The binder, a nanobody, covers a patch of largely hydrophobic strands and a neighboring acidic loop on its target, a peptidase from Pseudomonadota.

Target sequence: MSACAGSEPFALQVIGNSMMPEFPDGCIVIIEPDGVIKDGSYVVADTDEEVLLRRARTDGNKWWLEALEPGHPDIPSPGPTSMRGLVIQRAGRRRKDRKYYL

Starting binder: QVQLQESGGGLVQAGGSLRLSCAASERIENMLSVGWFRQAPGREREFLAQIYINFGRTYYAESVKDRTTISRDNAKNTVYLEMNNLNADDTGIYFCAASVLVGDRKRGDMDYWGQGTQVTVSS

This is the structural model for those sequences.
Amino acid sequence: MSACAGSEPFALQVIGNSMMPEFPDGCIVIIEPDGVIKDGSYVVADTDEEVLLRRARTDGNKWWLEALEPGHPDIPSPGPTSMRGLVIQRAGRRRKDRKYYL
Amino acid sequence: QVQLQESGGGLVQAGGSLRLSCAASERIENMLSVGWFRQAPGREREFLAQIYINFGRTYYAESVKDRTTISRDNAKNTVYLEMNNLNADDTGIYFCAASVLVGDRKRGDMDYWGQGTQVTVSS
């Protein structure tokens, strides 16, 4: 039986600089709650204290979350089951600011 | 702008239960999360519970997790807080709040706040 766990894609606005230059402060990202997460995916992930926008990484055995801007420690992750959504698009008013992610 | 309106407050007997509603002016599916907080006189606002609307994930403050449930009804654009076994320490103003931003922030960083509803627990 198919679980209706997934929602439609939805938009969130980014705050802060931890994902510069790829996701500048104020940009809009489109999140797929049921997306397939792989090495290099940009994800919304929760931790004990916060919900973060990060790049998911794996070496095949372990997963971790990394910021794109220096000065943010990598965060160990149990893997995709702990990640809440896949960034599938960066939206923008100008076509050049738009980007799609696989 | 999102507007949030709490209801369901009032006077409750110790040992009783409360059920608060947070009605949103737009679809809650457009939010990252909705949370409930409370503030007793002379104290800082305290986190109680949070639901991530599109992810189906809930979080509870350790102090209340055994007697508290947060839930949602997407069709009504409403999030609920139920709390059982109330005592005098539960007296305060209860606020719902919504988060629509992701990034450099903490769980308690909310973007829109309701006006609050008073809950008073009598002995």
């Amino acid at each position: 039986m198919s679980a209706c766990a997934g929602s439609e894609p939805f938009a969130l606005q980014v705050i802060g600089n931890s994902m510069m230059p790829e996701f500048p402060d104020g940009c809009i990202v489109i999140i797929e709650p049921d997306g397939v997460i792989k090495d290099g995916s940009y994800v919304v992930a929760d931790t004990d204290e916060e919900v973060l926008l990060r790049r998911a990484r794996t070496d095949g055995n372990k997963w971790w979350l990394e910021a794109l801007e220096p000065g943010h420690p990598d965060i160990p992750s149990p893997g995709p089951t702990s990640m809440r959504g896949l960034v599938i698009q960066r939206a923008g008013r100008r076509r050049k600011d738009r980007k799609y992610y696989l | 702008q999102v507007q949030l309106q709490e209801s369901g407050g009032g006077l409750v007997q110790a040992g009783g239960s409360l059920r608060l509603s947070c009605a949103a002016s737009e679809r809650i599916e457009n939010m990252l999360s909705v949370g409930w907080f409370r503030q007793a006189p002379g104290r800082e606002r305290e986190f109680l519970a949070q639901i991530y609307i599109n992810f189906g994930r809930t979080y509870y403050a350790e102090s209340v997790k055994d007697r508290t449930t947060i839930s949602r009804d997407n069709a009504k654009n409403t999030v609920y807080l139920e709390m059982n076994n109330l005592n005098a320490d539960d007296t305060g103003i209860y606020f719902c709040a919504a988060s629509v931003l992701v990034g450099d922030r903490k769980r308690g960083d909310m973007d829109y706040w309701g006006q609050g509803t008073q809950v008073t627990v009598s002995s």

The structures and binding effects described here come from a model, so experiments might show something different. Every change is to the binder, and each trial is compared with the baseline, the best design so far.

## Trial 1

Problem: What follows from changing Asn54 to Lys, Asp104 to Trp and Arg105 to Asn?

Solution: The changes are predicted to destabilize the complex greatly. Binder Asp104 hydrogen-bonds to target Ile15, Asn17 and Ser18, in a spot that may not accommodate Trp. No reliable pose emerges to test that idea.

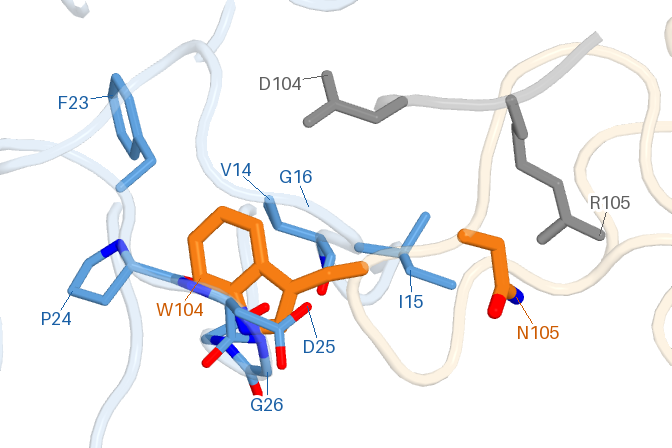
Asp104 to Trp and Arg105 to Asn, overlaid near target Ile15 and Gly16, with old side chains gray, new ones orange and target residues blue. In every panel, a dashed line is a polar contact in that particular model; a bond that most other predictions lack is treated as absent in the text.

## Trial 2

Problem: How does the binder fare with Leu32 to Ile, Arg57 to Trp and Asp104 to Leu?

Solution: Strong destabilization is predicted. Leu cannot reproduce the side-chain hydrogen bonds of binder Asp104, but the pose is uncertain, and disturbed packing on target Leu12 or Arg84 could also contribute.

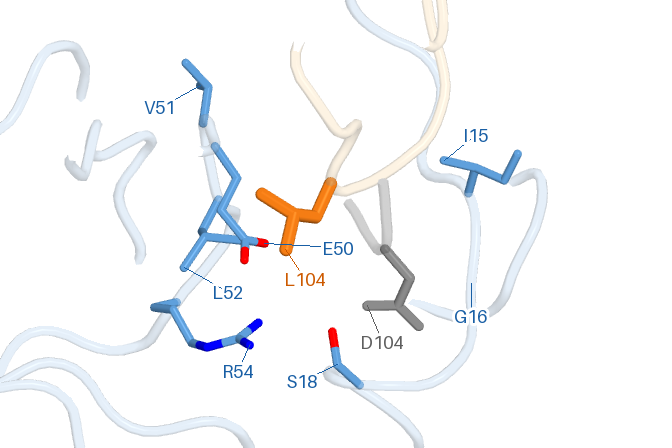
Asp104 to Leu, overlaid near target Gly16 and Ser18.

## Trial 3

Problem: What do Phe55 to Asp, Arg57 to Ser and Val102 to Trp do?

Solution: The modelled complex is far less stable. Binder Phe55 and Val102 normally rest on hydrophobic surface that includes target Val44. Charge at one position and bulk at the other may fit poorly, though the variant cannot be placed reliably.

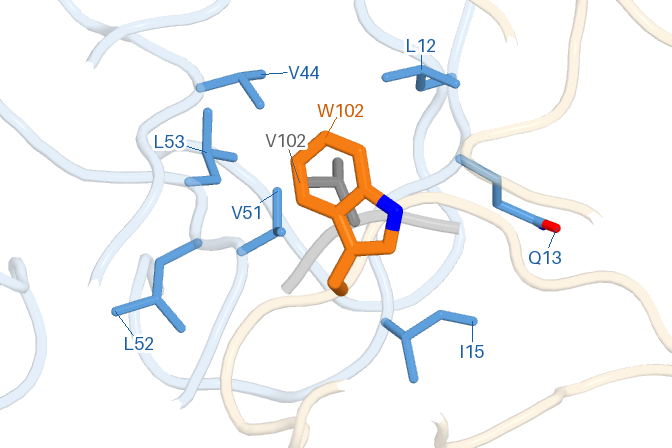
Val102 to Trp beside target Leu12, Val44 and Leu53.

## Trial 4

Problem: What follows from Phe55 to Trp, Asp104 to Thr and Arg107 to Ile?

Solution: Together they are predicted to stabilize the complex, and all enter the baseline. Binder Trp55 gives up target Phe10, Ile31 and Pro33, keeps Val44 and Arg84, and adds Val51 and a hydrogen bond to Asp46, something a Phe ring cannot offer.

Binder Thr104 trades the bonds around target Ser18 for contact with Leu52 and a hydrogen bond to Arg54. Binder Ile107 loses bonds to target Thr47 and Asp48 but retains backbone pairing with Glu49. Elsewhere, binder Arg57 gains a salt bridge to target Asp48. No single change can take the credit.

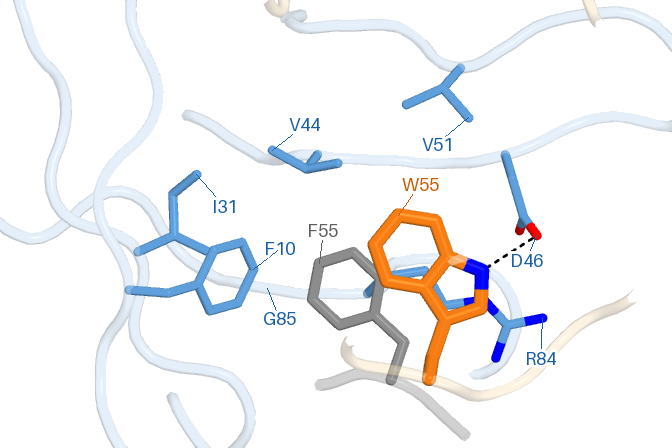
Phe55 to Trp among target Val44, Asp46, Val51 and Arg84.

## Trial 5

Problem: How do Asn30 to Gly, Leu101 to Ile and Arg105 to Tyr affect the complex?

Solution: They are predicted to destabilize it severely. In the baseline, binder Leu101 lies against target Gln13 and Ile15, and binder Arg105 pairs its backbone with target Val51. Without a dependable pose, the cause stays open.

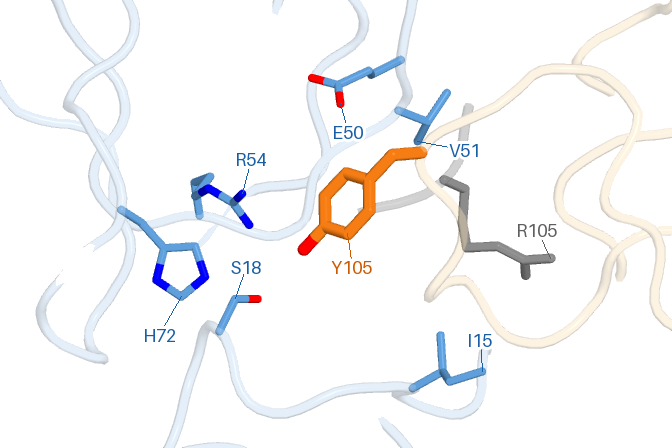
Arg105 to Tyr, overlaid near target Glu50 and Val51.

## Trial 6

Problem: What happens with Asn54 to Asp, Arg57 to Gly and Thr104 to Ser?

Solution: Predicted stability falls sharply. Gly cannot keep the salt bridges from binder Arg57 to target Asp46 and Asp48, and Ser lacks a methyl group that may help against target Leu52. Both explanations are inferences, since the pose is unresolved.

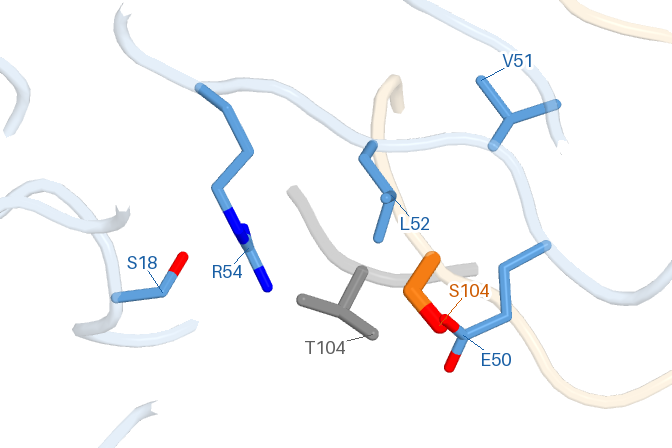
Thr104 to Ser, overlaid near target Leu52 and Arg54.

## Trial 7

Problem: What is the effect of Tyr52 to Asp, Gly103 to Leu and Ile107 to Asn?

Solution: This set is predicted to destabilize the complex markedly. It removes the binder ring lying on target Val51 and adds bulk where binder Gly103 bonds to the backbone of target Leu53. Either could matter, but the model settles on no clear arrangement.

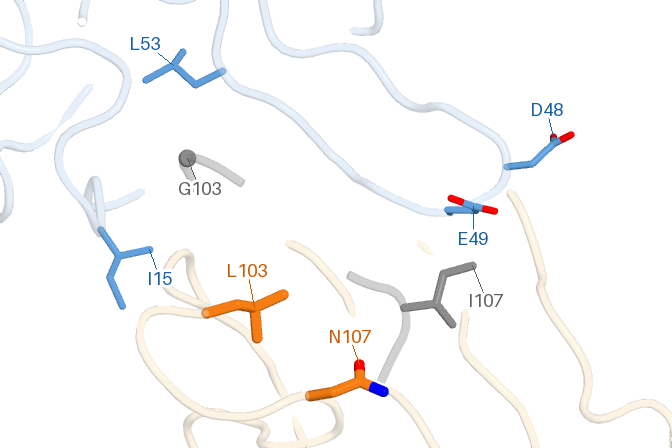
Gly103 to Leu and Ile107 to Asn, overlaid near target Glu49 and Leu53.

## Trial 8

Problem: What does Arg105 to Trp do alone?

Solution: A large destabilization is predicted. Binder Arg105 holds target Val51 through a backbone hydrogen bond that Trp could also make, so the contacts do not explain the result. The rigid ring may fit worse than a flexible chain, though no trustworthy pose confirms this.

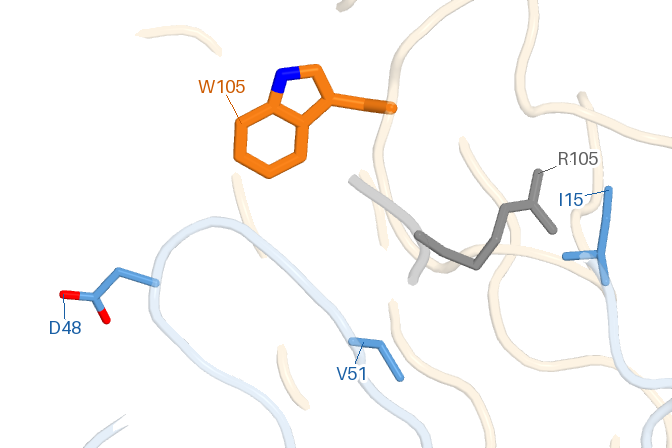
Arg105 to Trp, overlaid near target Ile15 and Val51.

## Trial 9

Problem: How does the complex respond to Asn54 to Asp, Gly103 to Gln and Arg105 to His?

Solution: It is predicted to be much less stable. Binder positions 103 and 105 both pair with the target strand carrying Val51 and Leu53. New side chains might upset that pairing, but their placement is uncertain.

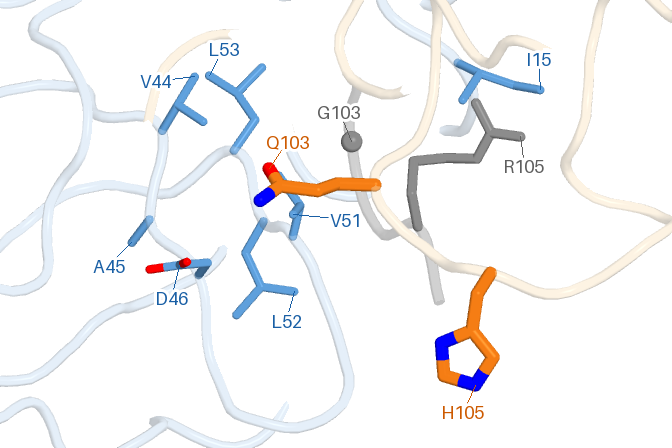
Gly103 to Gln and Arg105 to His, overlaid near target Val51 and Leu53.

## Trial 10

Problem: What comes of Ile53 to Trp, Trp55 to Phe and Ile107 to Arg?

Solution: The combination is predicted to destabilize the complex. Binder position 53, previously without a steady contact, now covers target Phe10, Ile31, Pro33 and Arg84. Binder Phe55, however, meets only target Ala3, leaving Val44, Asp46 and Val51, and binder Arg57 loses its bridge to target Asp48. The new packing apparently fails to repay these losses.

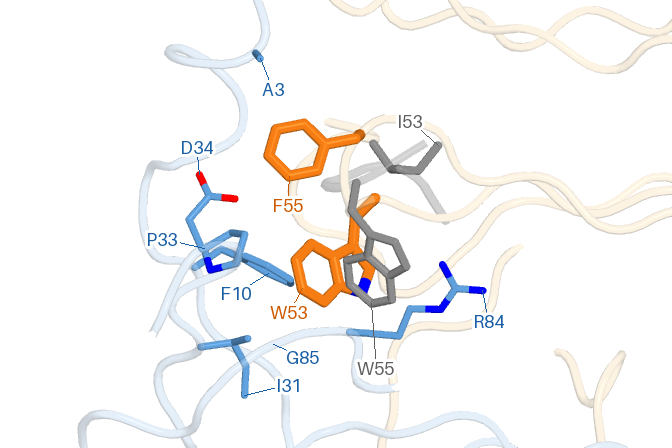
Trp55 to Phe and Ile53 to Trp near target Ala3, Phe10 and Arg84, with the old binder laid onto the new pose.

## Trial 11

Problem: What does Val102 to Ile do alone?

Solution: It is predicted to stabilize the complex and joins the baseline. Binder Ile102 keeps the backbone bonds to target Gln13 and Ile15 and the packing against Leu12, Val14 and Leu53, while also reaching Val44, Val51 and Leu52. One extra carbon probably fills spare hydrophobic space while preserving the beta-branched shape that suits strand pairing.

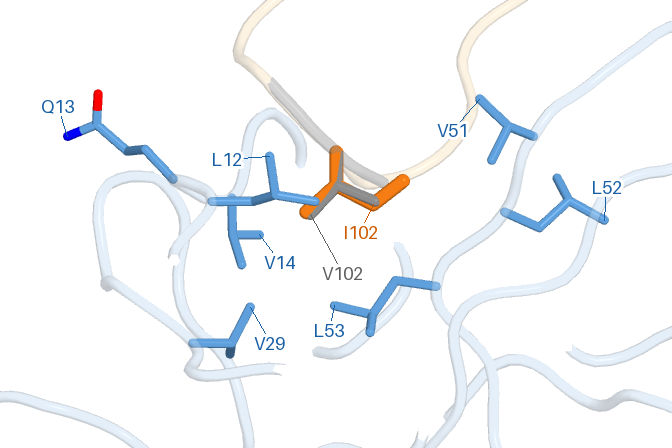
Val102 to Ile among target Leu12, Val14, Val51 and Leu53.

## Trial 12

Problem: How do Tyr59 to Phe, Ile102 to Phe and Arg105 to Ile fare?

Solution: The prediction is a heavily destabilized complex. Binder position 59 loses the hydroxyl that likely bonds to target Thr47, and a ring may overfill the space around binder Ile102. No firm pose separates these possibilities.

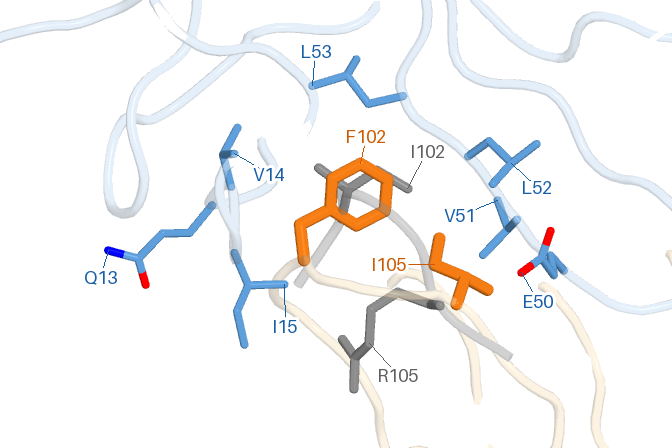
Ile102 to Phe and Arg105 to Ile, overlaid near target Val14 and Val51.

## Trial 13

Problem: What results from Asn30 to Tyr, Gly103 to Asn and Arg105 to Ser?

Solution: Computed stability drops steeply. Binder Asn30 only grazes target Ala11, so the changes along the target's Val51 to Leu53 strand seem likelier causes, although the binding geometry is unclear.

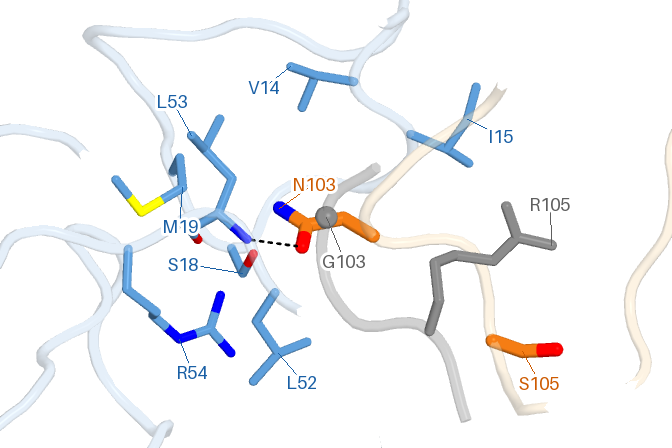
Gly103 to Asn and Arg105 to Ser near target Leu53 and Arg54.

## Trial 14

Problem: What happens with Asn30 to Ser, Asn54 to His and Ser99 to Ala?

Solution: Stabilization is predicted, and these changes carry forward. Binder His54 lies against target Phe10 as Asn did, perhaps with better ring-to-ring packing, and binder Tyr59 gains a hydrogen bond to target Asp46. Binder Ser30 still only brushes the target and position 99 makes no lasting contact, so the contacts explain the gain only in part.

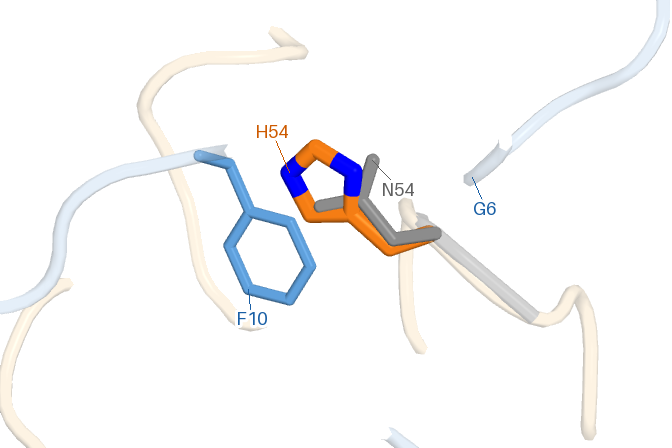
Asn54 to His beside target Gly6 and Phe10.

## Trial 15

Problem: What is the effect of Leu32 to Val?

Solution: This change is predicted to destabilize the complex greatly. The shorter side chain still touches target Leu12 but no longer Val51, and binder Ile102 loses target Leu52 and Leu53. The reach of Leu seems to support the neighboring hydrophobic packing.

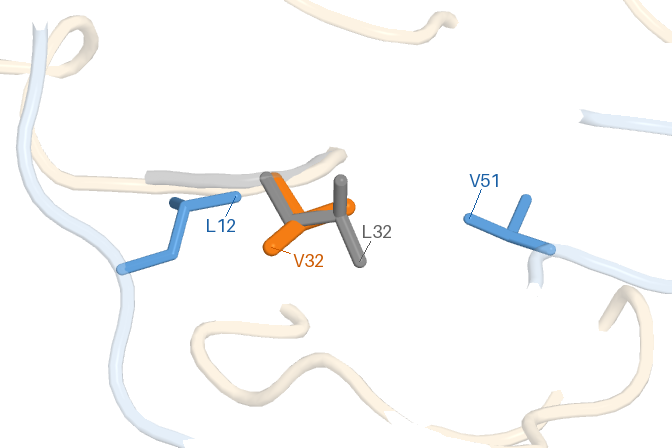
Leu32 to Val beside target Leu12 and Val51.

## Trial 16

Problem: What do Tyr59 to Trp, Ile102 to Leu and Arg105 to His do?

Solution: They leave the modelled complex far less stable. Trp lacks the hydroxyl that binder Tyr59 offers target Asp46 and Thr47, and Leu branches differently from Ile. With the pose in doubt, neither can be singled out.

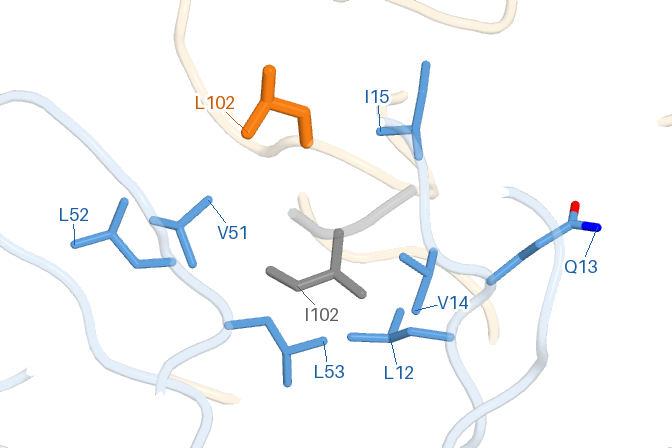
Ile102 to Leu, overlaid near target Leu12, Val14 and Leu53.

## Trial 17

Problem: How does the binder fare with Arg57 to Leu, Tyr59 to His and Arg105 to Tyr?

Solution: Severe destabilization is predicted. Leu cannot form salt bridges with target Asp46 and Asp48, and His may not reach the partners of binder Tyr59. A looser hold on the acidic loop is plausible, though no convincing pose shows it.

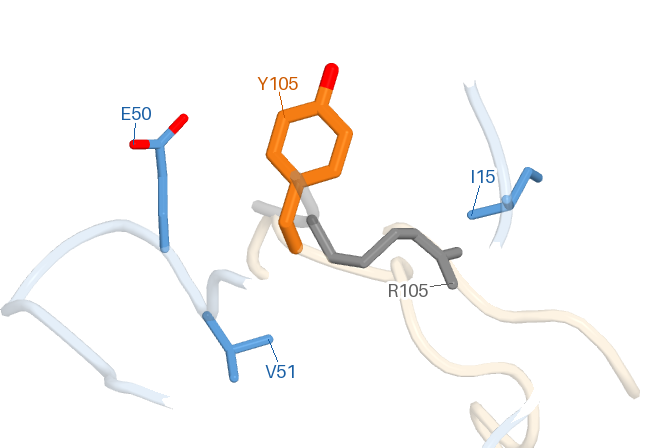
Arg105 to Tyr, overlaid near target Ile15, Glu50 and Val51.

## The resulting design

The best design comes from trial 14 and is predicted to form a far more stable complex than the starting binder. It carries Asn30 to Ser, Asn54 to His, Phe55 to Trp, Ser99 to Ala, Val102 to Ile, Asp104 to Thr and Arg107 to Ile.

Final binder: QVQLQESGGGLVQAGGSLRLSCAASERIESMLSVGWFRQAPGREREFLAQIYIHWGRTYYAESVKDRTTISRDNAKNTVYLEMNNLNADDTGIYFCAAAVLIGTRKIGDMDYWGQGTQVTVSS

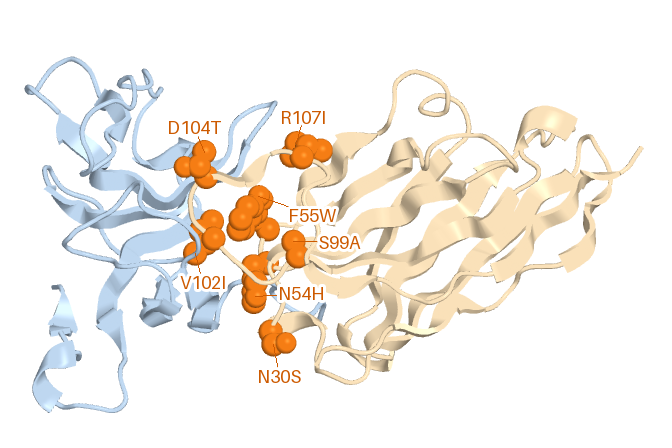
The whole final complex, with the target pale blue, the binder pale orange and side chains that differ from the start as orange spheres.

## What this target wants

The predictions favor a CDR3 loop whose backbone pairs with target Gln13, Ile15, Glu49, Val51 and Leu53, supported by closely fitting aliphatic side chains. Single changes give the clearest evidence: Ile over Val at binder position 102, Leu over Val at 32 in CDR1, and Arg over Trp at 105. Binder Leu101, Gly103, a small polar Thr104 and Ile107 complete the CDR3 contacts.

In CDR2, the favored binder has rings at 52 and 54 for packing, Trp55 and Tyr59 for both packing and hydrogen bonds, and a positive Arg57 facing target Asp46 and Asp48. These preferences rest on combined changes and are less certain.

The predictions argue against shortening binder Leu32 or placing Trp at 105. More tentatively, they disfavor aromatic bulk at binder position 102, larger residues at 103, big hydrophobic groups at 104, other replacements at 105, and removing the charge at 57 or the hydroxyl at 59.